Side-chain swaps in a minibinder against a DUF4738 protein

How can a small helical protein cover a surface where oily side chains lie among charges and exposed backbone? That is the problem posed by this site on a DUF4738 domain-containing protein from Prevotellaceae. Its strands carry phenylalanine, valine and alanine near arginines, and its loops are rich in polar residues. The structures and binding outcomes described here all come from computation, with none measured.

Target sequence: MRRIMIKMLFYTFFVSTLTILQVGCVKKKDTNNIITHKEEKKRPKPIQKVGDFSQTRVVSWLGHNVKITTERLADKDLSLVQDENGNKYYDNKIILKIHRSDGSIFLERVFYKSDFSKFIDTSADKTTALLGVVFDRVNGDHLLFAASVGSPDNMSDEFIPLVLKVTKSGSLSIYKDTQMDTNDGSIQKSEQITEEDEEGV

Starting binder, 72 residues: MTKEELIKAIEEAYKEVEEKYYLSPKAKFWLTVLLKRYVREGPEAMPVSETVDEFIRLMAGNSPNGLPPKNQ

Predicted structure:
């Protein structure tokens, strides 16, 4: 019995599956070929939420610690959003707070879907919600946040990945996040994703 | 941490989450954002299980019913 059953590590089997991570969401759905059986007489469904969420981070930035809080809240005063199955959701607001270590305010800002409207086709407005703003990293004298708008259904892949950048002066900019397109297997290319960060200085 | 170690940590975390949930491209986008923090700050700063919990709340608030279970 000394057959060493060494399993070589299975890990060797990653075979670069990382490069496949983004293979192919080729979604040319030129038709809504979701052929639903007609929905029969149903009670009105409750209006749903994407879900309230908050995140707090303390990071070292510009030689000081700053406290970064983001909070996604359903807002019943906003127009409803509908998913691909006809379910209705409250849209969200997102509150960003960046406070210095002494508690003073560096930045406080409330975002609505309208702050992202240049990324949303008018035809998609009723099916697109504000989904998130999440701290990503300190990048020199900028703070970077991952943001997105898209379908409120968490099973849907309809979303637009965005970057929200905060400069040391408190200026904000929002642009498309090309990291999804270059991170599908190659982290080495992610530096190109921040070309617009160079403008902020 | 090296780039190889970052990739490995991300792969391991994806594998743990995929054992329980289907990860759409949208879900993978958010999970990647959260996992980069873990790799940057090290495993002692934020364990993978806490990152997974934060991911679930980001995707669906406090209800795991908002994420589809993995169909196996």
């Amino acid at each position: 019995m000394r057959r060493i059953m060494i399993k070589m590590l299975f890990y060797t089997f990653f075979v670069s599956t990382l490069t496949i991570l983004q293979v192919g969401c080729v979604k040319k759905k030129d038709t809504n070929n979701i052929i639903t059986h007609k929905e029969e007489k149903k009670r009105p469904k409750p209006i749903q939420k994407v879900g309230d969420f908050s995140q707090t981070r303390v990071v070292s930035w510009l030689g000081h610690n700053v406290k970064i809080t983001t909070e996604r809240l359903a807002d019943k005063d906003l127009s409803l959003v509908q998913d691909e199955n006809g379910n209705k959701y409250y849209d969200n607001k997102i509150i960003l707070k960046i406070h210095r270590s002494d508690g003073s305010i560096f930045l406080e800002r409330v975002f609505y879907k309208s702050d992202f409207s240049k990324f949303i086709d008018t035809s998609a407005d009723k099916t697109t919600a504000l989904l998130g703003v999440v701290f990503d990293r300190v990048n020199g004298d900028h703070l970077l946040f991952a943001a997105s708008v898209g379908s409120p259904d968490n099973m849907s892949d309809e979303f637009i990945p965005l970057v929200l950048k905060v400069t040391k002066s408190g200026s904000l900019s929002i642009y498309k996040d090309t990291q999804m397109d270059t991170n599908d297997g190659s982290i080495q290319k992610s530096e190109q994703i921040t070309e617009e960060d160079e403008e902020g200085v | 941490m090296t780039k190889e170690e970052l990739i490995k940590a991300i792969e391991e975390a994806y594998k743990e989450v995929e054992e329980k949930y289907y990860l759409s491209p949208k879900a993978k986008f958010w999970l990647t954002v959260l996992l980069k923090r873990y790799v940057r700050e090290g495993p002692e700063a934020m364990p993978v299980s806490e990152t997974v919990d934060e991911f679930i709340r980001l995707m669906a608030g406090n209800s795991p019913n908002g994420l589809p279970p993995k169909n196996q």

Each variant is made from the best design so far, called the working design, and is compared with it.

1. What does L58D do in the binder's third helix? Computed binding goes down sharply, and the swap is dropped. The leucine rests against target F53 and V134, and its backbone hydrogen-bonds to target R72. The aspartate variant cannot be placed reliably, so its contacts are unknown. A short, charged side chain is probably costly to bury beside those nonpolar residues.

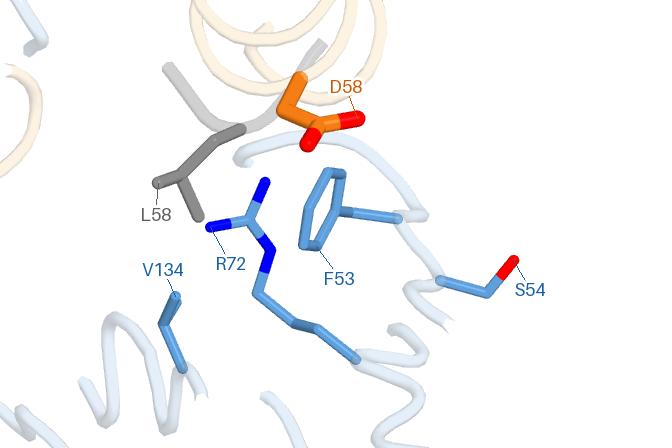
L58D, with the variant laid onto the earlier pose, shows the old side chain in gray, the new in orange and target F53, S54, R72 and V134 in blue. Dashes in these pictures mark polar contacts in a single prediction; some don't hold up in repeat predictions, and the text doesn't count them.

2. How do P25K and F29W fare together in the second helix? The modelled interface improves, and this becomes the working design. Tryptophan keeps the phenylalanine's contacts with target A146, F159, P161 and M180 and reaches A147 and S148, suggesting a fuller fit. Lysine stays against target D157 and adds a hydrogen bond through its own backbone. As the binder shifts, its S24 also engages the target loop from N154 to S156. Neither swap can be credited alone.

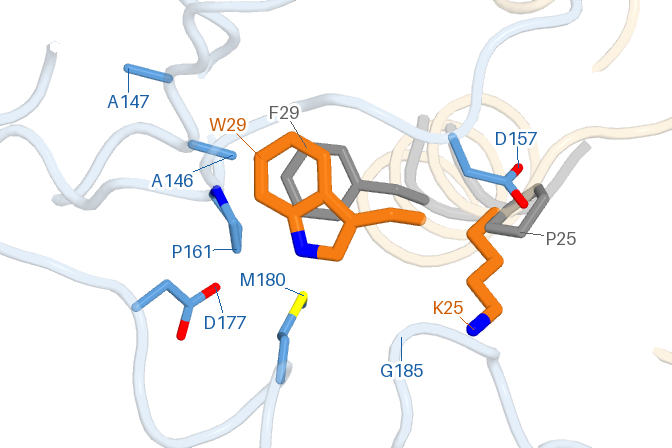
F29W and P25K appear with target A146, A147, D157, P161 and M180.

3. What follows from E54L and R57P in the third helix? Predicted affinity is lower, so neither is kept. Leucine extends the glutamate's contact with target F53 to Q55 and V134. Proline still touches F53 but lacks the arginine's hydrogen bond to the backbone of target S54, and the binder moves. Proline may strain the helix, though its effect is not isolated.

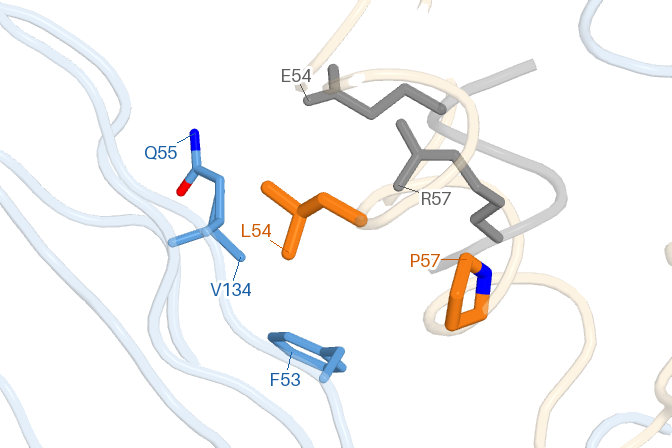
E54L and R57P are shown by target F53, Q55 and V134, with the old binder laid onto the new pose.

4. And R57K alone, in the same helix? Predicted binding is improved, and the swap joins the working design. Lysine lies against target F53 as arginine does, without the bond to target S54, so that bond appears dispensable. The binder resettles and its R37 gains a hydrogen bond to the backbone of target F135, which may account for the benefit.

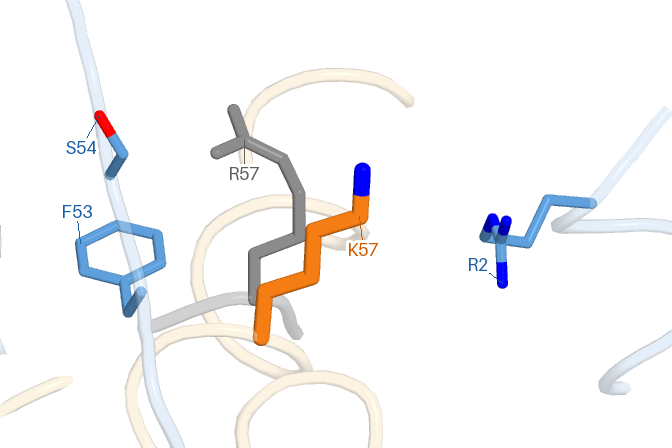
R57K is drawn with target R2, F53 and S54.

5. What about Y22N, in the loop after the first helix, with S49D in the third? Computed binding stays about level, and the working design stands. Tyrosine's contact with target M155 disappears, and asparagine only grazes target K28 in a shifted pose. Binder position 49 has no lasting partner either way. New contacts near the target's N-terminus may offset the loss.

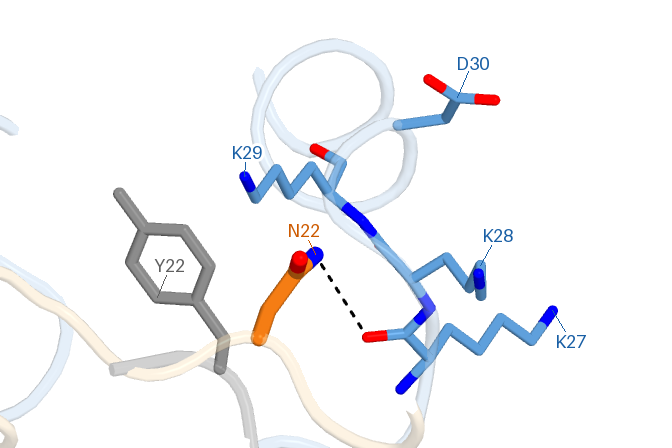
Y22N appears near target K27 to D30, with the old binder laid onto the new pose.

6. How does W29Y compare in the second helix? Predicted binding is essentially unchanged, and tryptophan stays. Tyrosine retains target F159, P161 and M180, gives up A146 and S148, and hydrogen-bonds to target D177. The smaller ring seems to trade some packing for a polar bond of similar worth.

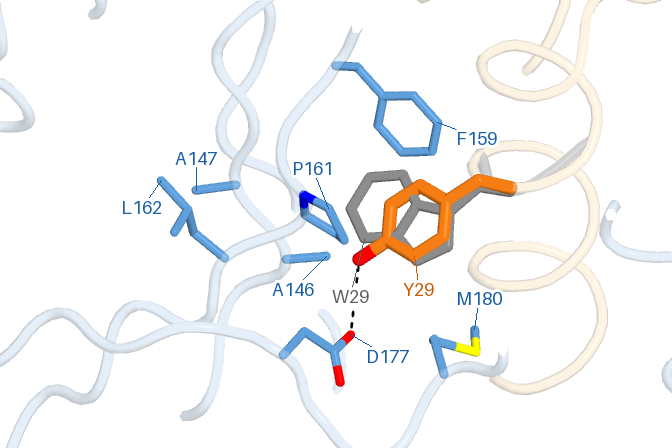
W29Y is shown among target A146, F159, P161, D177 and M180.

7. What happens with K3Y in the first helix and E54S in the third? The variant is inferior by the score and is set aside. In this comparison the glutamate touches target F53, hydrogen-bonds to Q55 and forms a salt bridge with target R57, whereas serine merely brushes F53. Tyrosine skims target I187 and K189, where lysine has no regular contact. Serine's short reach and missing charge are the likelier cause, though the swaps are not separated.

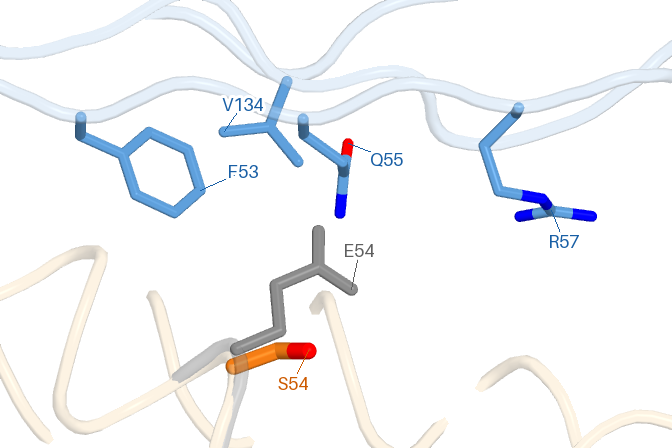
E54S is drawn with target F53, Q55, R57 and V134.

8. What comes of K36V in the second helix and L67T in the tail loop? The modelled interface deteriorates, and both are discarded. Valine loses the lysine's contact with target I193, perhaps for lack of length. Threonine exchanges the leucine's packing against target N154 for a backbone hydrogen bond. The binder also shifts, breaking the bond from its R40 to target D136 and the salt bridge from its E54 to target R57, so the cost may be spread widely.

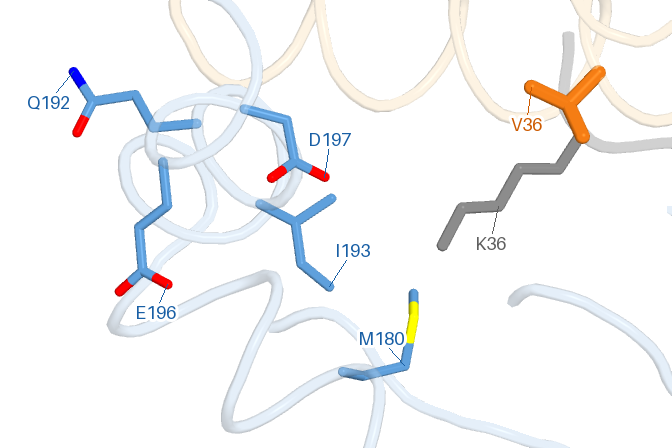
K36V appears with target M180, Q192, I193, E196 and D197.

9. What is the effect of K20Q in the first helix? Predicted binding is reduced, so lysine remains. Neither side chain holds a steady contact with the target. The pose changes, with binder S24 losing its bond to target S156 and binder N65 gaining one to target N154, but these contacts do not clearly explain the result.

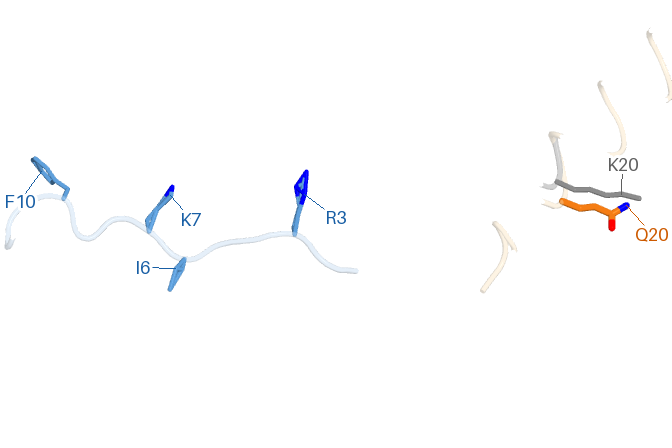
K20Q is shown with target R3, I6, K7 and F10.

10. How do I10A in the first helix and A60G in the tail loop perform? Computed binding goes up, and both enter the working design. Alanine gives up the isoleucine's contact with target I193, while position 60 only skirts target V50 and G51 before and after. Binder K26 and N65 gain contacts with target N154, although other contacts lapse. The smaller residues may let the binder settle differently, but their separate shares are unknown.

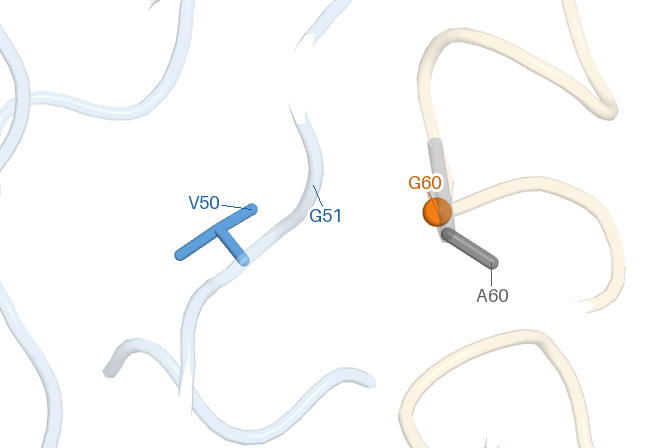
A60G appears by target V50 and G51, with the old binder laid onto the new pose.

11. Where does K15M, in the first helix, leave the design? Predicted affinity is about the same, and the swap is not adopted. Lysine has no consistent partner, and methionine makes only glancing contact with target K189. The position is probably too peripheral for a nonpolar side chain to bury much surface.

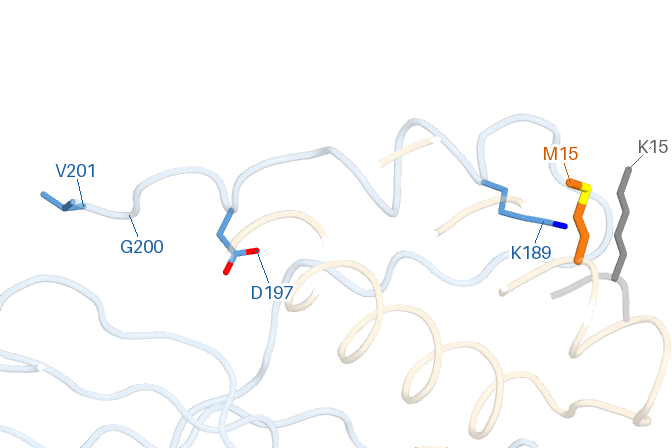
K15M is drawn with target K189, D197, G200 and V201.

12. What does T32N do in the second helix? The modelled interface is about as good as before, and threonine is retained. It leans on target K189 and I193, while asparagine finds no stable partner. That contact with the target's helix therefore seems to contribute little.

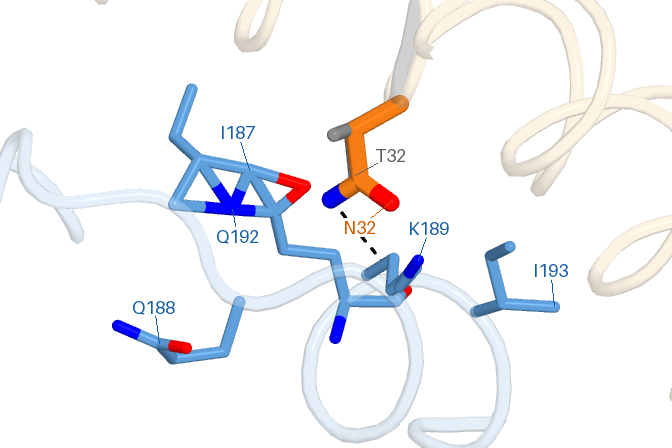
T32N is shown near target I187, Q188, K189, Q192 and I193.

13. How about E19N in the first helix with L58E in the third? Computed binding hardly moves, and neither is carried forward. Position 19 makes no sustained contact in either form. Glutamate loses the leucine's packing against target F53 and V134, but keeps the backbone bond to target R72 and adds a salt bridge to it. One carbon longer than aspartate, it may reach a compensating charge that L58D cannot, although the rest of the binder also differs between those variants.

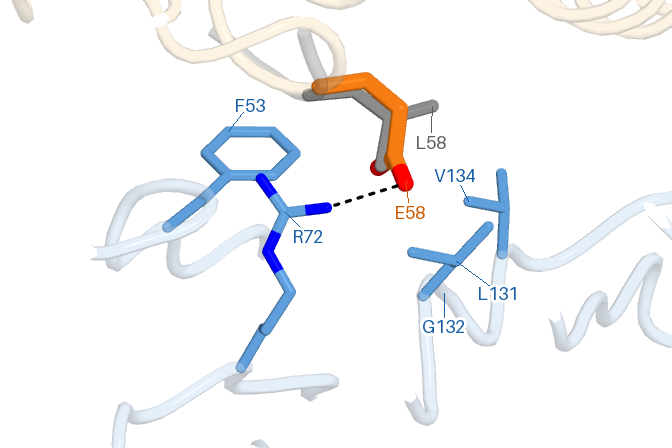
L58E appears among target F53, R72, L131, G132 and V134.

14. What results from E19V in the first helix and Y22M in the following loop? Predicted binding is roughly unchanged, leaving the working design as it is. Valine, like glutamate, has no settled target contact. Methionine takes over the tyrosine's contact with target M155, suggesting that no ring is needed there.

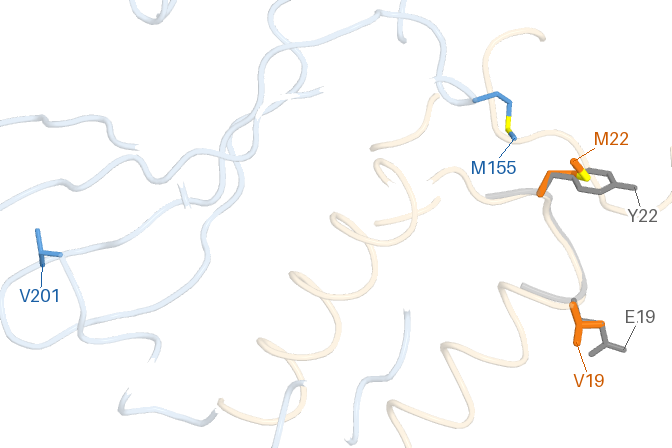
Y22M and E19V are drawn with target M155 and V201.

15. How does L34V fare in the second helix? It is about equal by the score, and leucine stays. Both side chains only just reach target V134, so shortening this one presumably removes little from the interface.

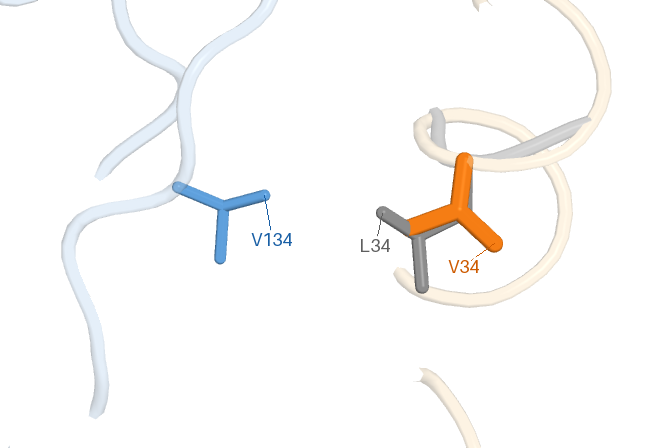
L34V is shown by target V134, with the old binder laid onto the new pose.

The best design overall is variant 10, which carries I10A, P25K, F29W, R57K and A60G. Its predicted binding is far better than that of the start, and its interface is modelled with confidence.

Final sequence: MTKEELIKAAEEAYKEVEEKYYLSKKAKWWLTVLLKRYVREGPEAMPVSETVDEFIKLMGGNSPNGLPPKNQ

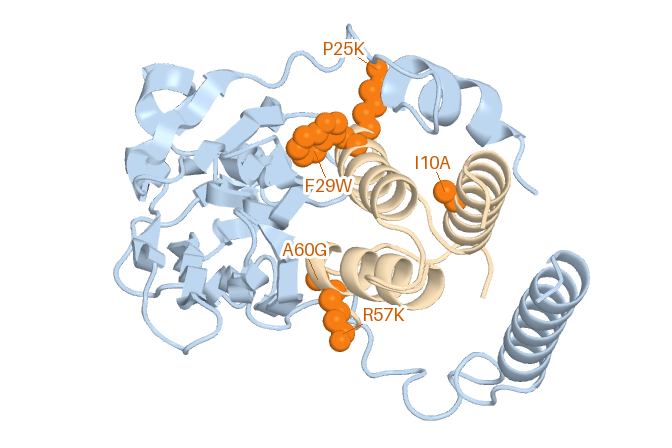
The whole final complex shows the target in pale blue and the binder in pale orange, with side chains that differ from the start as orange spheres.

What, then, does this target want from a binder? The predictions favor aromatic side chains on the second helix, laid across the target's strands. Binder position 29 takes tryptophan or tyrosine against target F159 and P161, while binder W30, never varied, covers target G132, V134 and A146 to S148. Hydrogen bonds flank this core: binder S24, K25 and K26 hold the target loop from S151 to D157, and binder R37 and R40 reach the backbone of target F135 and D136.

On the third helix, around target F53, the predictions favor lysine over arginine at binder position 57. Position 58 suits leucine for packing, or apparently glutamate paired with target R72. Glutamate at 54 and, in the second helix, lysine at 36 seem worth keeping, though the evidence comes from paired swaps. Binder positions 15, 19, 22, 32, 34 and 49 tolerate the changes tried. The predictions argue most strongly against aspartate at 58, also against glutamine at 20 and, less certainly, against proline at 57.